Side-chain swaps in a minibinder for a C25 family peptidase protein

The target is the C25 family peptidase C-terminal domain-containing protein of Porphyromonas gingivalis.

Target sequence, possibly a single domain: DTWTVFGDPSLLVRTLVPTEMQVTAPANISASALTFEVACDYNGAIATLSDDGDMVGTAIVKDGKAIIKLNESIADETNLTLTVVGYNKVTVIKDVKVEGTSIADVANDKPYTVAVSGKTITVESPAAGLTIFDMNGRRVATAKNRMVFEAQNGVYAVRIATEGKTYTEKVIVK

Starting binder sequence: NYIIEYLLKIIKISDKIFRYIIEYLKNNGYSSYFISSVKRYHRRFRRILIDILRTIIIIEKLLQ

Here is the predicted structure of the unmutated complex.
């Protein structure tokens, strides 16, 4: 033993023991998916999806969730690894199977997400211009790739302008 | 729809071709870094095909 601490040496050893995280995630992901959601009880943890060591997406846990953005498509029947790491936490590793590509999966999977939670509108779309309009057609917010907009009660139109197409979604905030 | 089914076949054939290429690179001693870059290229190429397929499906729905 080449080191000494003041007081009780076992105190230092106790503070170095990692504790567990509770991590919940789907066992499967669609080959056409744009996002992958991980639930984790340790905010600040980093959740990463990888393909044989090659990172395909990562996100930080906020408010119990990490929403991993996937800007790339993963080949059918690929096994991915989900790794969740946190300070002084036992690392969690899970397998995630990529499910096959079908016309239904492609038809129903839009290249953006629009979510409303309370009065917060969250919009994500890789490589896209994002605009929110109010009922009067006034531009109330603009951003690229990701927007978190604190709204008033009302109806909004969200425009997602990608390179190839512009999408419009109606959003109601109550 | 023939165009949509054809594009799905192209995606599947592309996946098989890239799997064969990756196995060739592994068996011939290429670095893991180079192999990863080829995989990343394939994933990006595949996304483009998926986006094209998605666009065609939307257009077909609008025309009907």
């Amino acid at each position: 033993d080449t080191w000494t601490v003041f007081g009780d040496p076992s105190l230092l050893v106790r503070t170095l023991v990692p504790t567990e995280m509770q991590v919940t995630a789907p066992a499967n992901i669609s080959a056409s998916a744009l996002t992958f959601e991980v639930a984790c009880d340790y905010n600040g943890a980093i959740a990463t999806l990888s393909d044989d060591g090659d990172m395909v997406g990562t996100a930080i846990v906020k408010d119990g969730k990490a929403i991993i953005k996937l800007n790339e498509s993963i080949a059918d029947e690929t096994n991915l690894t989900l790794t969740v790491v946190g300070y002084n936490k036992v690392t969690v590793i899970k397998d995630v199977k990529v499910e096959g590509t079908s016309i239904a999966d492609v038809a129903n999977d839009k290249p953006y997400t629009v979510a409303v939670s309370g009065k917060t509108i969250t919009v994500e779309s890789p490589a896209a211009g994002l605009t929110i309009f109010d009922m009067n057609g006034r531009r109330v917010a603009t951003a690229k790739n990701r927007m978190v907009f604190e709204a008033q009660n009302g109806v909004y139109a969200v425009r997602i302008a990608t390179e190839g197409k512009t999408y419009t979604e109606k959003v109601i905030v109550k | 729809n023939y165009i949509i089914e054809y594009l799905l076949k192209i995606i599947k054939i592309s996946d098989k071709i890239f799997r064969y290429i990756i196995e060739y690179l592994k068996n011939n001693g290429y670095s893991s870094y180079f192999i990863s870059s080829v995989k990343r290229y394939h994933r990006r190429f595949r996304r483009i095909l998926i986006d094209i397929l998605r666009t065609i499906i939307i257009i077909e729905k609008l025309l009907q």

Every structure and change in binding described here is a prediction, and none is a measurement.

1. Problem: How does Ser36Asn, in the binder's second helix, compare with the starting design? Solution: The calculation strongly disfavors it. Ser36 only grazes target Asp54, yet with the somewhat larger asparagine there, the binder cannot be placed reliably on the target. So faint a contact does not explain the loss. The starting design remains the running best.

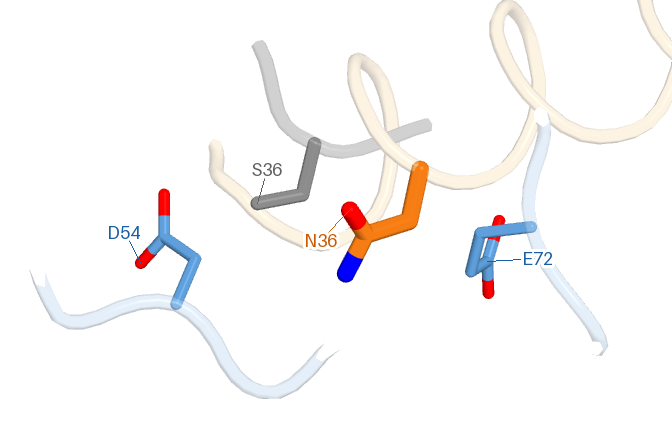
Binder swap Ser36Asn near target Asp54 and Glu72, with the old side chain gray, the new one orange and target residues blue. The close-ups each come from a single predicted structure, whose polar contacts are dashed; a bond that most other predictions lack is treated as absent in the text.

2. Problem: What does Arg40Glu do in the second helix? Solution: This mutant is heavily disfavored and is dropped. Arg40 forms a salt bridge with target Asp54, whereas the glutamate version yields no dependable complex. The swap reverses the charge facing an acidic residue, so repulsion is a likely cause.

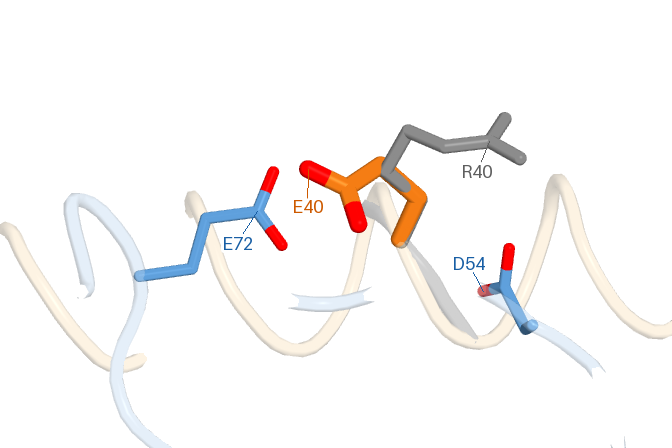
Arg40Glu overlaid on the earlier pose, near target Asp54 and Glu72.

3. Problem: How do Arg46Gln and Ile57Asn fare together in the second helix? Solution: The pair is strongly disfavored, and neither swap is kept. Arg46 makes a salt bridge with target Asp76, hydrogen-bonds to target Ser73, Thr101 and the Ile74 backbone, and lies against the stretch from Ser73 to Ala75. Binder Ile57 rests on target Val106 and Ala107. The mutant's placement is uncertain. Losing the positive charge or the nonpolar contact could each be responsible.

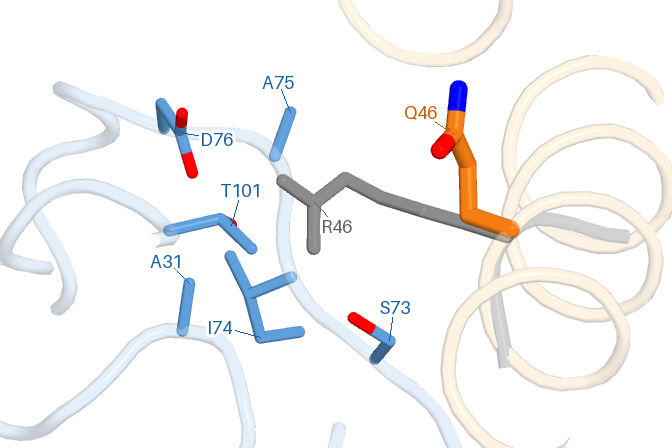
Arg46Gln overlaid on the earlier pose, near target Ser73 to Asp76 and Thr101.

4. Problem: What follows from Arg46Leu with Leu53Phe, in the same helix? Solution: The calculation disfavors them by a wide margin, so the running best stands. No convincing arrangement of the two chains emerges. Leucine cannot supply the salt bridge or side-chain hydrogen bonds of Arg46, and phenylalanine adds bulk where Leu53 meets target Val106. Either swap could account for the result.

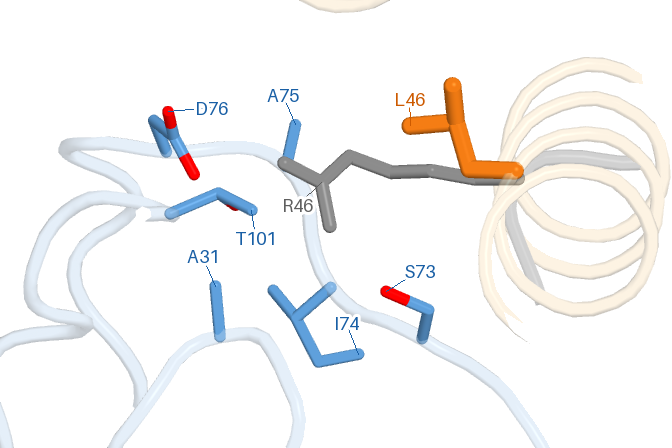
Arg46Leu overlaid on the earlier pose, near target Ser73 to Asp76 and Thr101.

5. Problem: How is the second-helix pair Arg46Tyr and Arg47Asp judged? Solution: It is sharply disfavored and set aside. Arg47 lies against target Glu72 and hydrogen-bonds to the target backbone at Ser32, Ala33 and Glu72. The mutant has no reliable docking position. It removes two positive charges and adds a negative one beside an acidic surface, a plausible penalty that cannot be divided between the swaps.

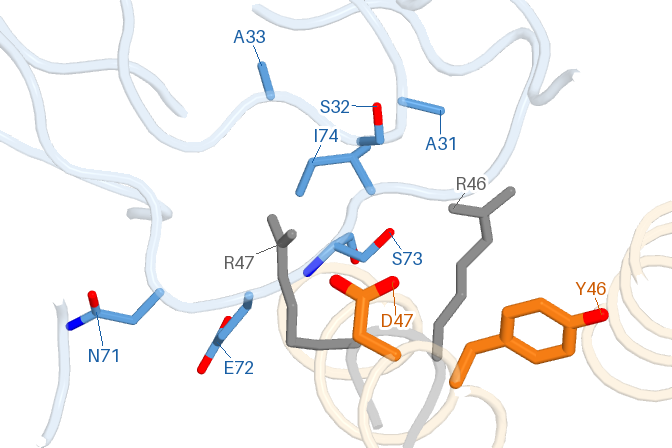
Arg46Tyr and Arg47Asp overlaid on the earlier pose, near target Ala31 to Ala33 and Asn71 to Ile74.

6. Problem: What does Phe18Tyr do in the binder's first helix? Solution: It is favored by the calculation and becomes the running best. Phe18 has no consistent contact with the target, but Tyr18 rests against target Ala75. Binder Asp15 and Arg19 also gain hydrogen bonds to the backbone of target Asp76. Tyrosine keeps the ring and adds a hydroxyl, which may help the helix settle against this partly polar loop.

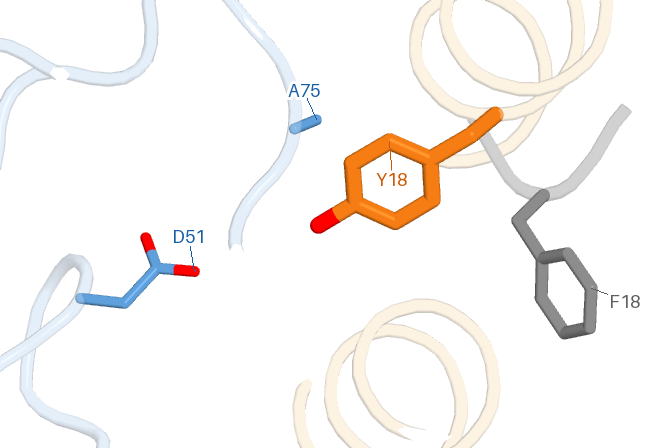
Phe18Tyr near target Asp51 and Ala75.

7. Problem: How does Ser36Asn fare alongside Ile52Thr, both in the second helix? Solution: The calculation favors this mutant, and both swaps carry forward. In the running best, Ser36 hydrogen-bonds to target Asp54, while Asn36 packs against it instead. Binder Arg40 and Arg43 gain salt bridges to that aspartate, and binder Lys39 gains a hydrogen bond to the backbone of target Asp51. Neither Ile52 nor Thr52 keeps contact with the target. Better pairing with the acidic patch may explain the gain, but neither swap can be credited alone.

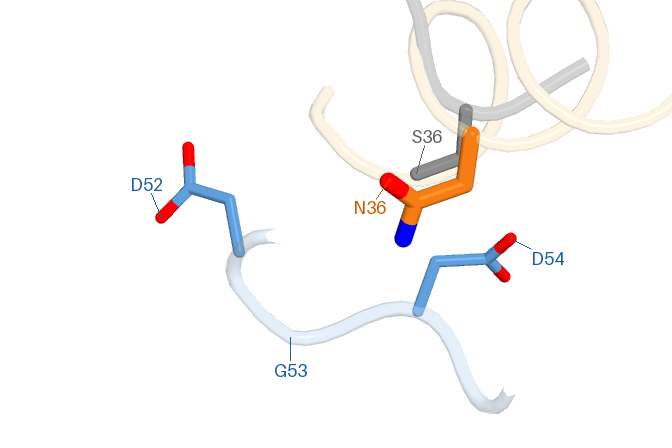
Ser36Asn near target Asp52, Gly53 and Asp54.

8. Problem: What happens with Arg43Val and Arg47Val, a turn apart in the second helix? Solution: They are strongly disfavored and discarded. Arg43 forms salt bridges with target Asp51, Asp54 and Glu72, packs against target Val56 and Glu72 to Ile74, and shares a backbone hydrogen bond with target Ser73. Arg47 leans on target Glu72 and Ser73. The mutant cannot be positioned with confidence, probably because short, uncharged valines lack the reach and charge for this network. The share of each swap is unknown.

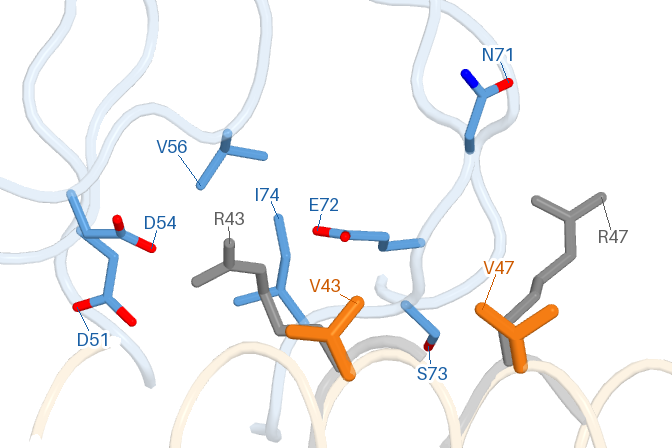
Arg43Val and Arg47Val overlaid on the earlier pose, near target Asp51, Asp54, Val56 and Asn71 to Ile74.

9. Problem: How does Arg54Met fare, farther along the second helix? Solution: The calculation heavily disfavors it, and arginine stays. Binder Arg54 hydrogen-bonds to the backbone of target Val106, while the mutant gives no trustworthy complex. Methionine is long and flexible too, but its side chain cannot donate a hydrogen bond, suggesting that arginine's charged, polar tip matters here.

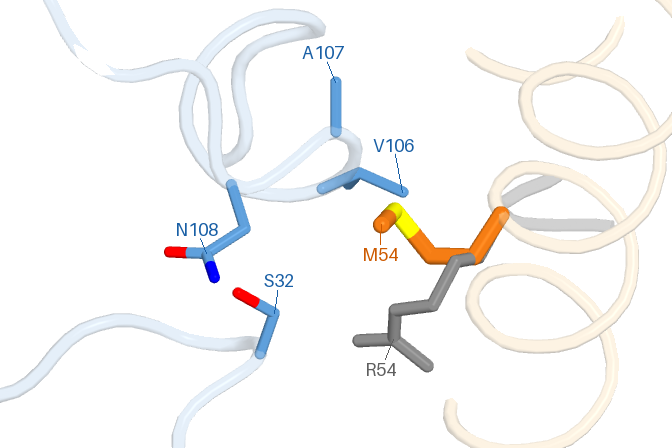
Arg54Met overlaid on the earlier pose, near target Ser32 and Val106 to Asn108.

10. Problem: What does the second-helix swap Arg47Ala do alone? Solution: It is disfavored by a large margin and is not kept. Arg47 lies along target Glu72 and Ser73, and trimming it to a methyl group leaves the binder's position unresolved. This single swap shows that the position matters to the prediction in its own right, perhaps through both packing and positive charge near the glutamate.

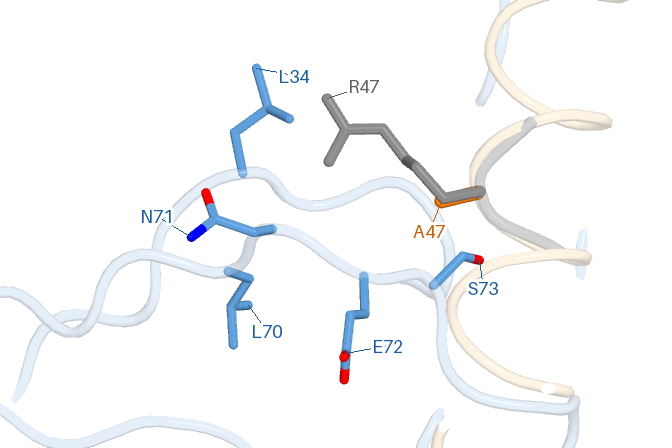
Arg47Ala overlaid on the earlier pose, near target Leu34 and Leu70 to Ser73.

11. Problem: What comes of Ile58Glu, toward the end of the second helix? Solution: The swap is favored and joins the running best. Ile58 has no lasting target contact, whereas Glu58 forms a salt bridge with target Lys110. Meanwhile, binder Lys61 loses its bridge to target Asp109. An acid within reach of a lysine seems to suit this spot better than an unengaged nonpolar group.

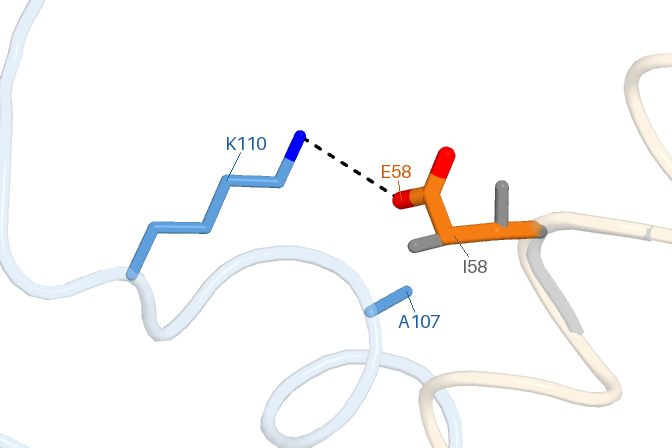
Ile58Glu near target Ala107 and Lys110, with the old binder overlaid on the new pose.

12. Problem: How is Arg19Ser, in the first helix, judged? Solution: The calculation sharply disfavors it, leaving the running best unchanged. Arg19 hydrogen-bonds to target Thr78 and the backbone of target Asp76. With serine, no credible bound arrangement is found. Serine can form hydrogen bonds, but is probably too short to reach these partners.

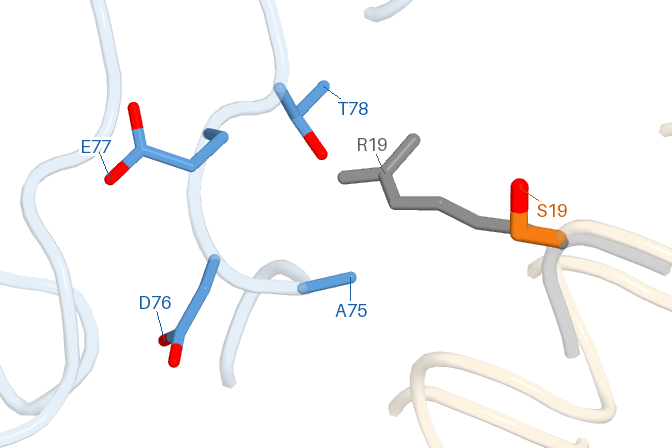
Arg19Ser overlaid on the earlier pose, near target Ala75 to Thr78.

13. Problem: What about Arg19Tyr at the same position? Solution: This mutant is also strongly disfavored and dropped. The binder is modelled in a different pose, where Tyr19 merely brushes target Pro18 and makes neither of arginine's bonds to target Asp76 and Thr78. A large polar ring apparently cannot replace a flexible, charged hydrogen-bond donor.

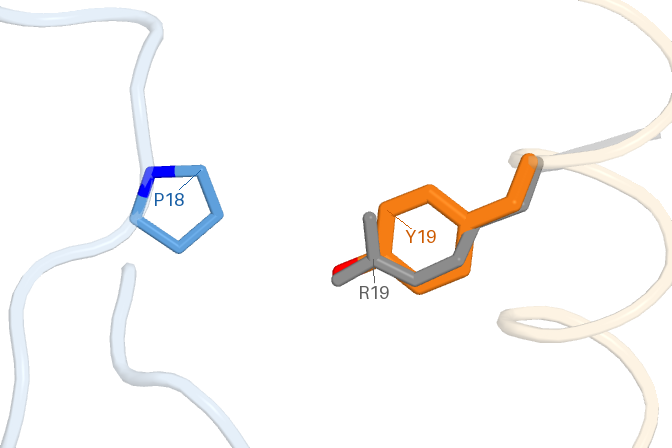
Arg19Tyr near target Pro18, with the old binder overlaid on the new pose.

14. Problem: What does Ile11Val do in the first helix? Solution: The calculation favors it, making this mutant the running best. Both isoleucine and the smaller valine only skim target Thr101, but binder Ile50 gains packing against target Val106. A subtle shift of the helices is possible, although the contacts at the swapped position do not explain the gain.

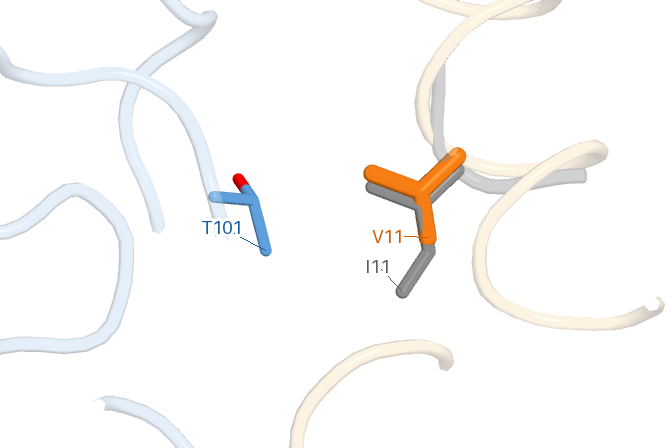
Ile11Val near target Thr101.

15. Problem: How do Arg19Leu and Asn36Ser, one in each helix, fare together? Solution: The combination is heavily disfavored and set aside. In the running best, Arg19 bonds to target Asp76 and Thr78, and Asn36 rests on target Asp54. The mutant has no dependable placement. Leucine's inability to make those hydrogen bonds fits the other results at binder position 19, but this pair does not isolate the cause.

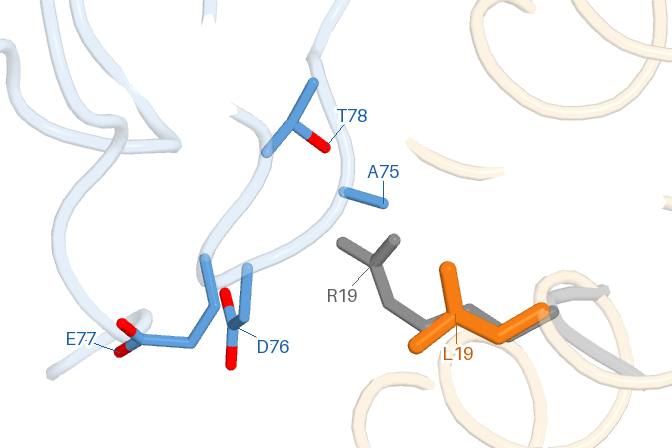
Arg19Leu overlaid on the earlier pose, near target Ala75 to Thr78.

16. Problem: What does Asn36Ser do by itself in the second helix? Solution: The calculation is essentially indifferent, and Asn36 stays. Packing against target Asp54 dwindles to a light touch, and binder Arg40 loses its salt bridge to that residue at no evident cost. This points to Arg19Leu as the trouble in mutant 15. It also leaves open whether asparagine contributes to the gain in mutant 7, where the surrounding sequence differs.

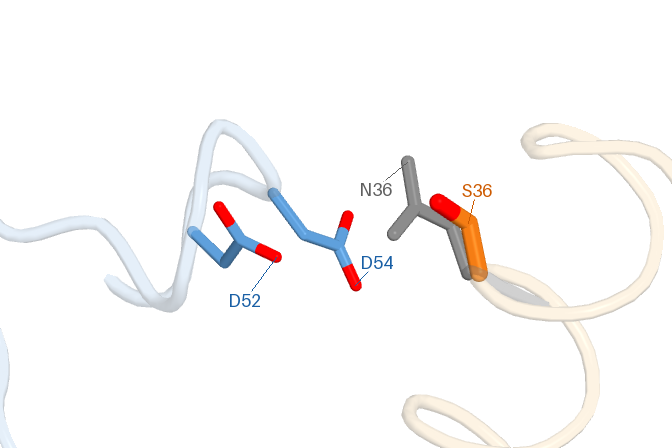
Asn36Ser near target Asp52 and Asp54.

The overall best is mutant 14, which carries Ile11Val, Phe18Tyr, Ser36Asn, Ile52Thr and Ile58Glu. It is strongly favored over the starting design, and its interface is predicted with confidence.

Final binder sequence: NYIIEYLLKIVKISDKIYRYIIEYLKNNGYSSYFINSVKRYHRRFRRILIDTLRTIIEIEKLLQ

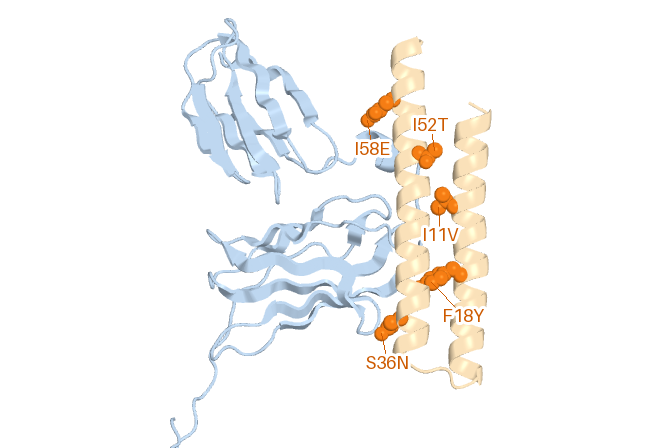
The whole final complex, with the target pale blue, the binder pale orange and side chains that differ from the start as orange spheres.

The predictions favor a binder that meets this target's acidic surface with long, positive side chains. Binder Arg43 bridges target Asp51, Asp54 and Glu72, while binder Arg46 engages target Ser73 to Asp76, although both arginines are only tested in double swaps. Binder Lys12, Lys26, Lys39, Arg40 and Arg44 add further salt bridges. Single swaps support arginine at binder positions 19, 47 and 54, all of which hydrogen-bond to the target backbone in the final model.

That model also covers the target's nonpolar patch of Ile103, Val106 and Ala107 with binder Ile4, Leu8, Ile50, Leu53 and Ile57. On the binder, the calculation prefers valine at 11, tyrosine at 18 beside target Ala75, and glutamate at 58. The glutamate's partner varies, being target Lys110 in mutant 11 and target Lys165 in the final complex. Binder position 36 accepts serine or asparagine in the final sequence, and the role of binder Thr52 is unresolved. The predictions argue against an acid at binder position 40, and against trading the interface arginines for the short, nonpolar or aromatic side chains tried here.